# A nanobody against an Acinetobacter TonB family protein

An isoleucine on an exposed strand is the most distinctive residue of this site, offering both a hydrophobic side chain and a backbone to pair with. The target is an Acinetobacter TonB family protein, possibly a single domain, and the binder is a nanobody. All structures and binding outcomes here are computed, with no affinity measurements behind them.

Target: QWSRSPRLTVSPKDLQGEARSVVVLIEAEEKGKITNVRVTRSSGIPSLDDKVVRAVRSAKVKPYMENGVAYPSIAEQPCEVTP

Starting nanobody: QVQLQESGGGLVMTGGSLRLSCAVSGRTDSISLMAWFRQAPGKEREFVSGMLWDYGLTYSADSVKDRFTISRDKTKNTVYLQMNSLKPEDTAVYYCAARTGSDRVYRFPESEFDYWGQGTQVTVSS

Predicted structure:
Amino acid sequence: QWSRSPRLTVSPKDLQGEARSVVVLIEAEEKGKITNVRVTRSSGIPSLDDKVVRAVRSAKVKPYMENGVAYPSIAEQPCEVTP
Amino acid sequence: QVQLQESGGGLVMTGGSLRLSCAVSGRTDSISLMAWFRQAPGKEREFVSGMLWDYGLTYSADSVKDRFTISRDKTKNTVYLQMNSLKPEDTAVYYCAARTGSDRVYRFPESEFDYWGQGTQVTVSS
Repeated sequence: QWSRSPRLTVSPKDLQGEARSVVVLIEAEEKGKITNVRVTRSSGIPSLDDKVVRAVRSAKVKPYMENGVAYPSIAEQPCEVTP
Repeated sequence: QVQLQESGGGLVMTGGSLRLSCAVSGRTDSISLMAWFRQAPGKEREFVSGMLWDYGLTYSADSVKDRFTISRDKTKNTVYLQMNSLKPEDTAVYYCAARTGSDRVYRFPESEFDYWGQGTQVTVSS
């Protein structure tokens, strides 16, 4: 699904010692450029949520093609982060 | 099974407004995506506006995004299309469409939609 994967660096302090989960909704245009990212389920840690959003915004998705036509996509993406 | 029935079409003058309704019945708890499409004579059916059902988020084709608004009333299981500032090129049969299932990716090509209404005619005169 990614043509350029998100890159996320997280410290144990960022996680407060526990595995965390963030769900984001990703909007991408026809060529795979990500145009919007919103958090739909917070990790409970705003700074981690922000790091996840930033990492996803710098990524790209693989374009969806149907009969030679590219389409924009919206995707719900769970992101799990462990210590 | 999901059944869709459009209503509210008719004749309207350029610059006028019209609200379409789509009554949704059957197994509605599995709906993930709702959309309006339209088909003008001699043309392919095209996306107009859609809604991610669980989030209430809406998306519209560029040609209508400033004039048409998709909305819903969950208590009546009804989806609406408010059409303002109508133009002759909006003349078409308008279809309500639904996708069911748990797929977490949302797109609006016609092939994404499992259920379709019979359509309602909108005619915009000069």

Numbering is sequential along each chain, not by an antibody scheme, and edits are always to the nanobody. Its CDR2 covers the target's L25, E27, R38, T40 and that isoleucine, I74. Its CDR3 pairs with the backbone of the target's I74 and E76 and reaches toward Y64, E66 and Y71.

## The CDR2 and CDR3 contacts

The first variant makes R to Q at position 107 and F to D at 108. R107 packs on the target's Y64 and hydrogen-bonds to S73, while F108 grazes I74. The result is a much poorer predicted binder, with no reliable pose. A carboxylate may sit badly near isoleucine, though either edit could be responsible.

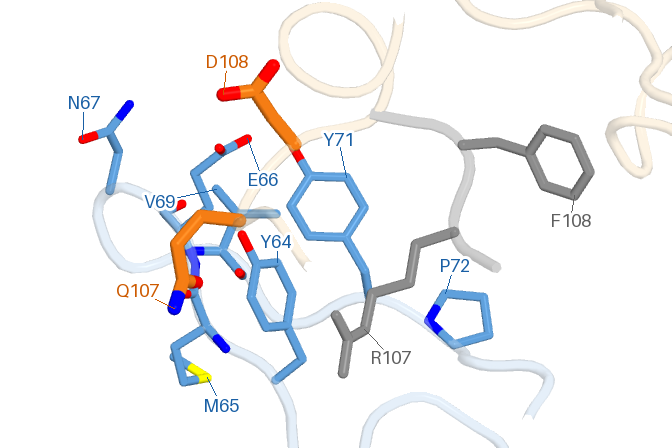
R to Q at 107 and F to D at 108, overlaid on the earlier pose near Y64, E66 and Y71, with old side chains gray, new ones orange and target residues blue. Throughout, dashed lines are the polar contacts of just the one model drawn; the discussion ignores those that don't recur across predictions.

Next come L to W at position 57, F to K at 108 and S to R at 111. The old residues respectively lie against the target's R38, brush I74 and hydrogen-bond to E66. This too is a far poorer predicted binder, and its placement is uncertain. Added bulk may crowd the interface.

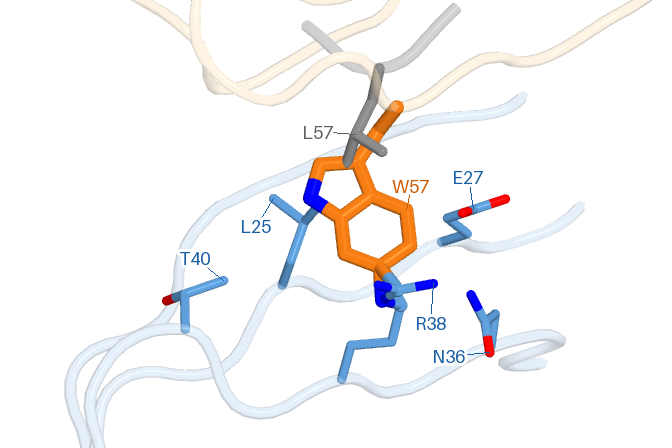
L to W at 57, near the target's L25, E27 and R38.

Y to N at position 59 accompanies R to S at 107. Y59 hydrogen-bonds to the target's E27 and covers I74, and R107 meets Y64 and S73. A much poorer predicted binder results, without a dependable pose. Both replacements are probably too short to keep those contacts.

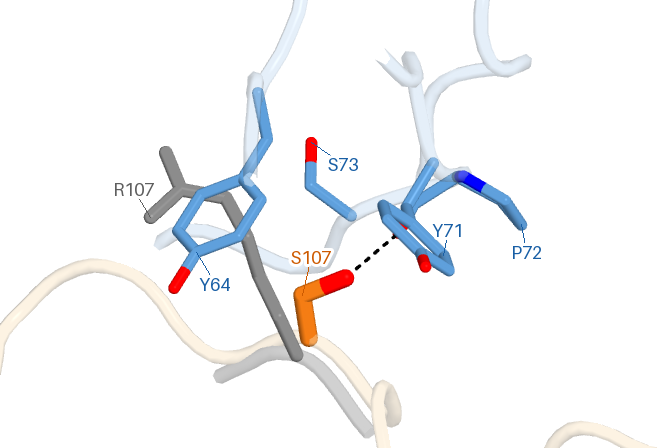
R to S at 107, near the target's Y64, Y71 and S73.

Another variant pairs Y to V at position 55 with S to Q at 111. Y55 rests on the target's L25 and T40 and hydrogen-bonds to E76, while S111 bonds to E66. It is a far poorer predicted binder and docks in no definite way. Valine may cover too little of the ring's patch.

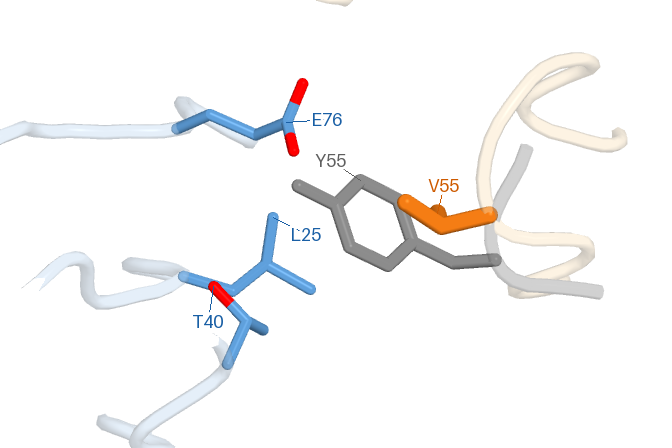
Y to V at 55, near the target's L25, T40 and E76.

Y to K at position 106 comes with E to Q at 112. Y106 pairs with and packs against the target's I74, whereas E112 only skims Y64. Again the variant is a much poorer predicted binder with an unresolved pose. Lysine could keep the backbone pairing, so lost ring packing is a plausible cause.

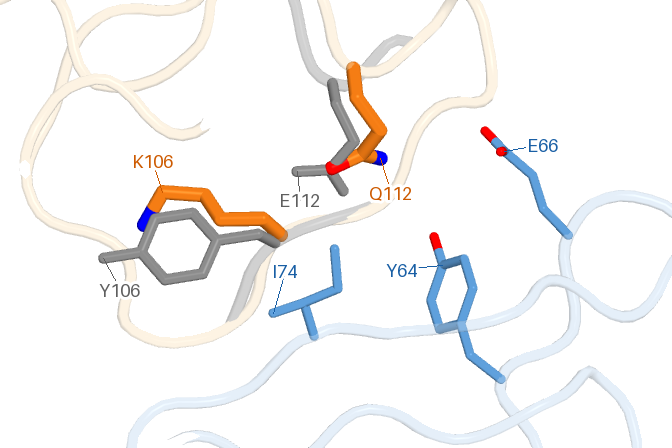
Y to K at 106 and E to Q at 112, near the target's Y64, E66 and I74.

## CDR3 beside Y64, E66 and Y71

The next edits are D to E at position 103, which has no lasting target contact, and P to R at 109, which lies against the target's Y71. Together they give a better predicted binder, now the best design so far. R109 keeps that packing, hydrogen-bonds to Y71 and forms a salt bridge with E66, although R107 loses its bond to S73. E103 still makes no steady contact. Charge complementarity may explain the gain, but the edits are not tested separately.

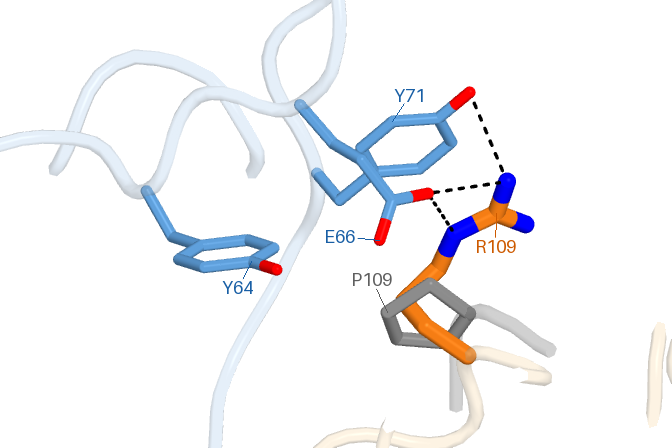
P to R at 109, near the target's Y64, E66 and Y71.

On that design, R to T at position 104 joins R to I at 107. R104 pairs with the backbone of the target's E76 and packs against it, while R107 lies on Y64 and S73. This is a better predicted binder, and both edits carry forward. T104 preserves the pairing, I107 adds the target's Y71 to its contacts, and the nanobody's V105 reaches Y64. R109 loses its salt bridge and hydrogen bond, suggesting that hydrophobic packing around the tyrosines can outweigh them.

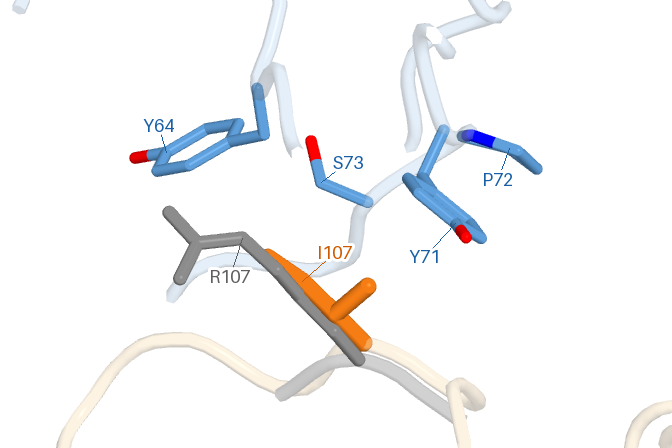
R to I at 107, near the target's Y64, Y71 and S73.

## The paired strand and its flanks

Y to R at position 59 and Y to N at 106 alter two residues lying on the target's I74. Y59 also bonds to E27, and Y106 by now bonds to E76. The variant is a far poorer predicted binder than the best design so far, with no convincing pose. Losing both rings may leave I74 poorly covered.

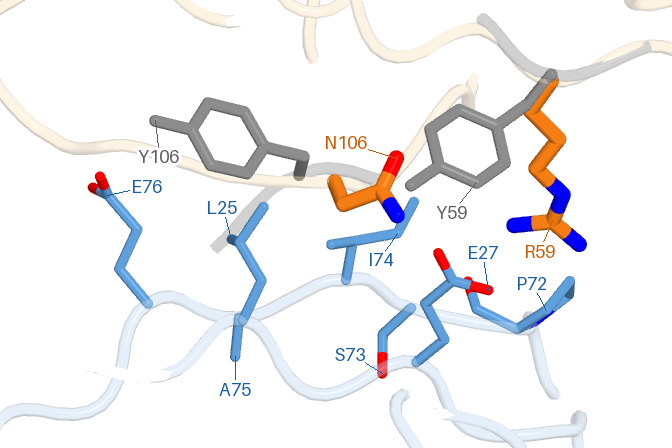
Y to N at 106 and Y to R at 59, overlaid on the earlier pose near the target's E27, I74 and E76.

Within CDR2, Y to M at position 55 and L to K at 57 replace contacts with the target's L25, T40 and E76, and with R38, respectively. The pair makes a much poorer predicted binder that cannot be placed reliably. Methionine lacks a flat ring, and lysine may be repelled by R38.

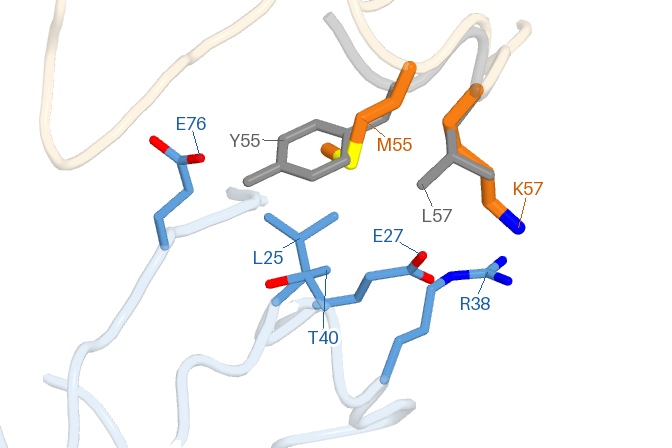
Y to M at 55 and L to K at 57, overlaid on the earlier pose near the target's L25, R38 and T40.

T to D at position 104 is combined with R to H at 109. T104 pairs with the target's E76, and R109 packs on E66 and Y71. The outcome is a far poorer predicted binder. D104 keeps the backbone bond but loses its packing, and H109 bonds to Y71 but leaves E66. The nanobody's V105 leaves Y64, while its E112 bonds to Y64 and approaches E66. Repulsion between acids is a likely cost.

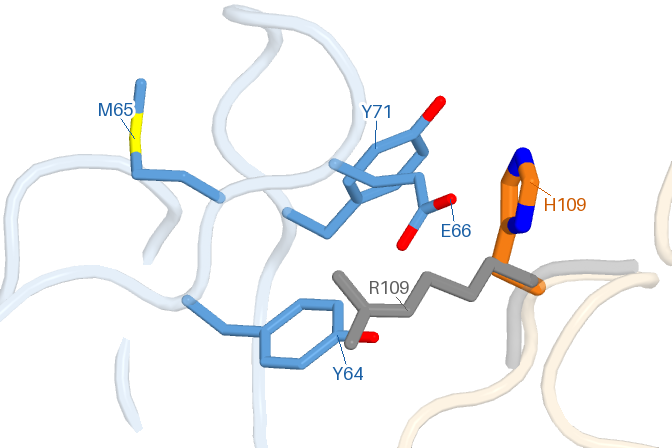
R to H at 109, near the target's Y64, E66 and Y71.

Y to M at position 55 returns alongside Y to D at 106. Both tyrosines hydrogen-bond to the target's E76, and they cover L25 and I74 respectively. This is a much poorer predicted binder, lacking a settled pose. Besides the loss of two rings, aspartate may repel E76.

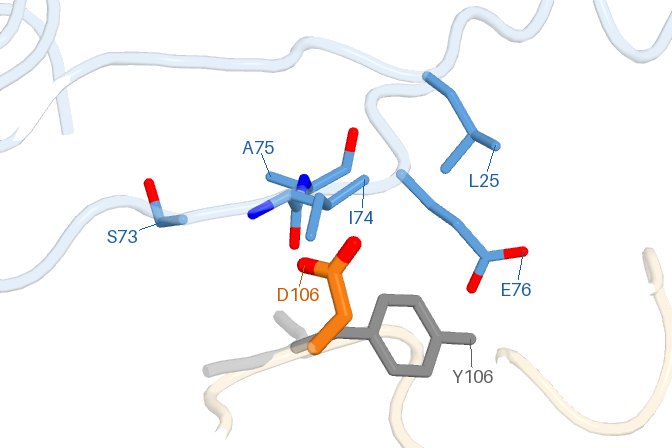
Y to D at 106, overlaid on the earlier pose near the target's I74 and E76.

Y to G at position 55 and S to G at 111 remove side chains touching the target's L25, T40 and E76, and its E66, respectively. A far poorer predicted binder follows, with its orientation undetermined. Glycine cannot replace those contacts and may also loosen the loops.

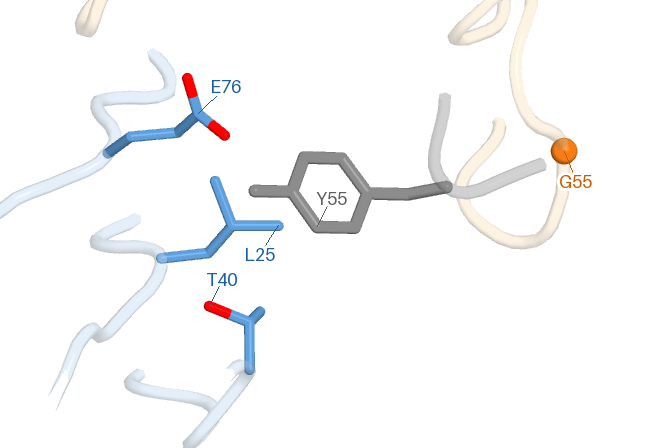
Y to G at 55, overlaid on the earlier pose near the target's L25, T40 and E76.

## Position 107 and the tyrosine patch

I to R at position 107 and R to P at 109 restore starting residues where the binder packs on the target's Y64, Y71, S73 and E66. The variant is a poorer predicted binder. R107 regains its S73 bond but leaves Y71, and P109 touches only Y71. The nanobody's V105 and L52 lose Y64 and L25 respectively. Since E103 and T104 remain, the comparison supports I107 and R109 as a pair.

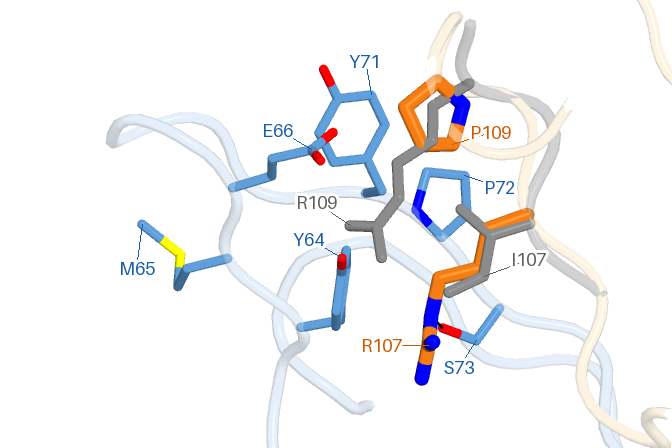
I to R at 107 and R to P at 109, near the target's Y64, E66, Y71 and S73.

L to M at position 57, facing the target's R38, comes with I to G at 107, facing Y64, Y71 and S73. They yield a much poorer predicted binder. M57 adds the target's L25, but G107 has only a backbone bond to P72. The pairing shifts, with the nanobody's V105 bonding to I74 and T104 leaving E76 for A75. The isoleucine may help hold CDR3 in register.

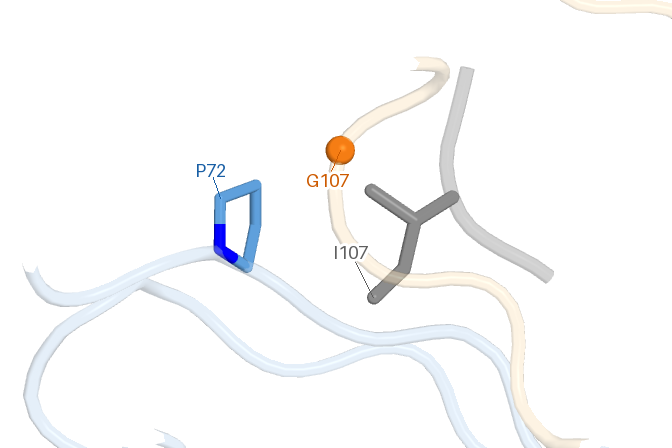
I to G at 107, with the old binder overlaid on the new pose near the target's P72.

## The face from E27 to E76

Y to R at position 59 is now paired with T to W at 104. Y59 contacts the target's E27 and I74, and T104 its E76. This is a far poorer predicted binder. Yet R59 forms a salt bridge with E27, W104 keeps the pairing, and R109 regains its bridge to E66. The nanobody's L57 moves from R38 to E27 and I74, and I107 leaves Y71. Salt bridges apparently do not compensate for disturbed packing.

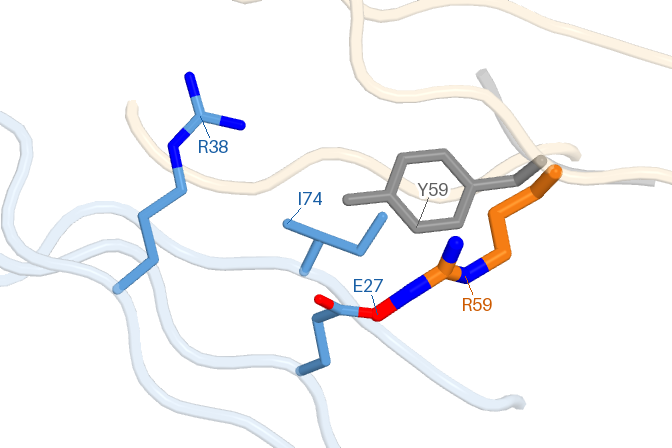
Y to R at 59, near the target's E27, R38 and I74.

T to N at position 104 and Y to L at 106 change the residues paired with the target's E76 and I74. The variant proves a much poorer predicted binder, with no trustworthy pose. Asparagine favors strands less than threonine does, and leucine cannot supply tyrosine's hydrogen bond to E76, so either could contribute.

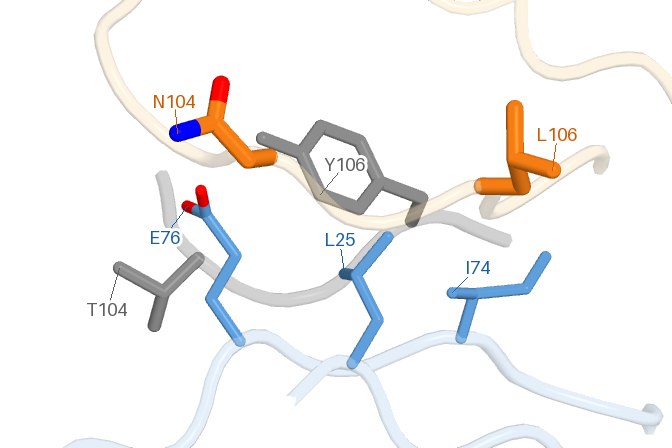
Y to L at 106 and T to N at 104, overlaid on the earlier pose near the target's L25, I74 and E76.

S to N at position 32, D to N at 54 and Y to F at 55 come together. Only Y55 steadily touches the target, packing on L25, T40 and E76 and bonding to E76. The result is a better predicted binder, and all three edits are kept. F55 retains the packing without the hydrogen bond, neither asparagine makes a lasting contact, and the nanobody's L52 leaves L25. The hydroxyl appears dispensable, but the contacts do not explain the gain.

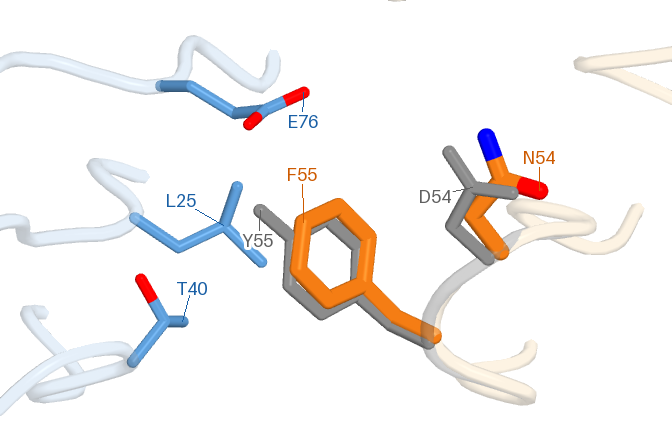
Y to F at 55 and D to N at 54, near the target's L25, T40 and E76.

## The complete interface

That variant is the best overall, a far better predicted binder than the start, with a confidently modelled interface. It carries N32, N54, F55, E103, T104, I107 and R109.

Final nanobody: QVQLQESGGGLVMTGGSLRLSCAVSGRTDSINLMAWFRQAPGKEREFVSGMLWNFGLTYSADSVKDRFTISRDKTKNTVYLQMNSLKPEDTAVYYCAARTGSETVYIFRESEFDYWGQGTQVTVSS

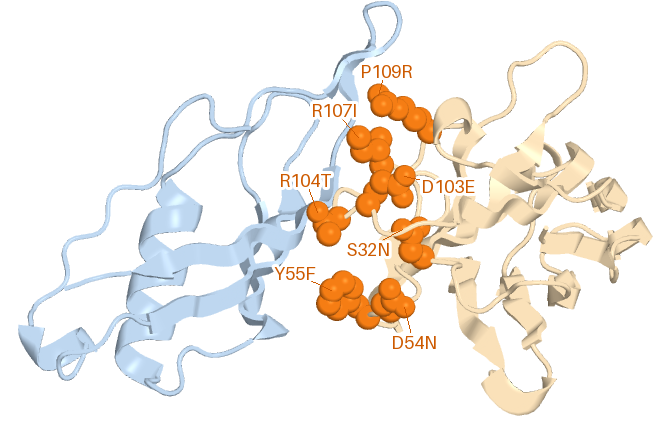
The final complex, with the target pale blue, the binder pale orange and side chains that differ from the start as orange spheres.

The predictions favor a CDR3 whose backbone pairs with the target's E76 and I74 through T104 and Y106, with the nanobody's L52, Y59 and Y106 covering I74. They favor hydrophobic V105 and I107 against the target's Y64, with I107 also reaching Y71, and R109 and the small, polar S111 beside E66. In CDR2 they favor an aromatic ring at 55 over the target's L25 and T40, leucine at 57 against R38, and tyrosine at 59 bonding to E27.

Because the edits came in groups, the warnings are tentative. The predictions argue against removing the rings at 55, 59, 106 or 108, placing glycine at 107, bringing like charges near the target's E66, E76 or R38, and giving up close packing for a salt bridge.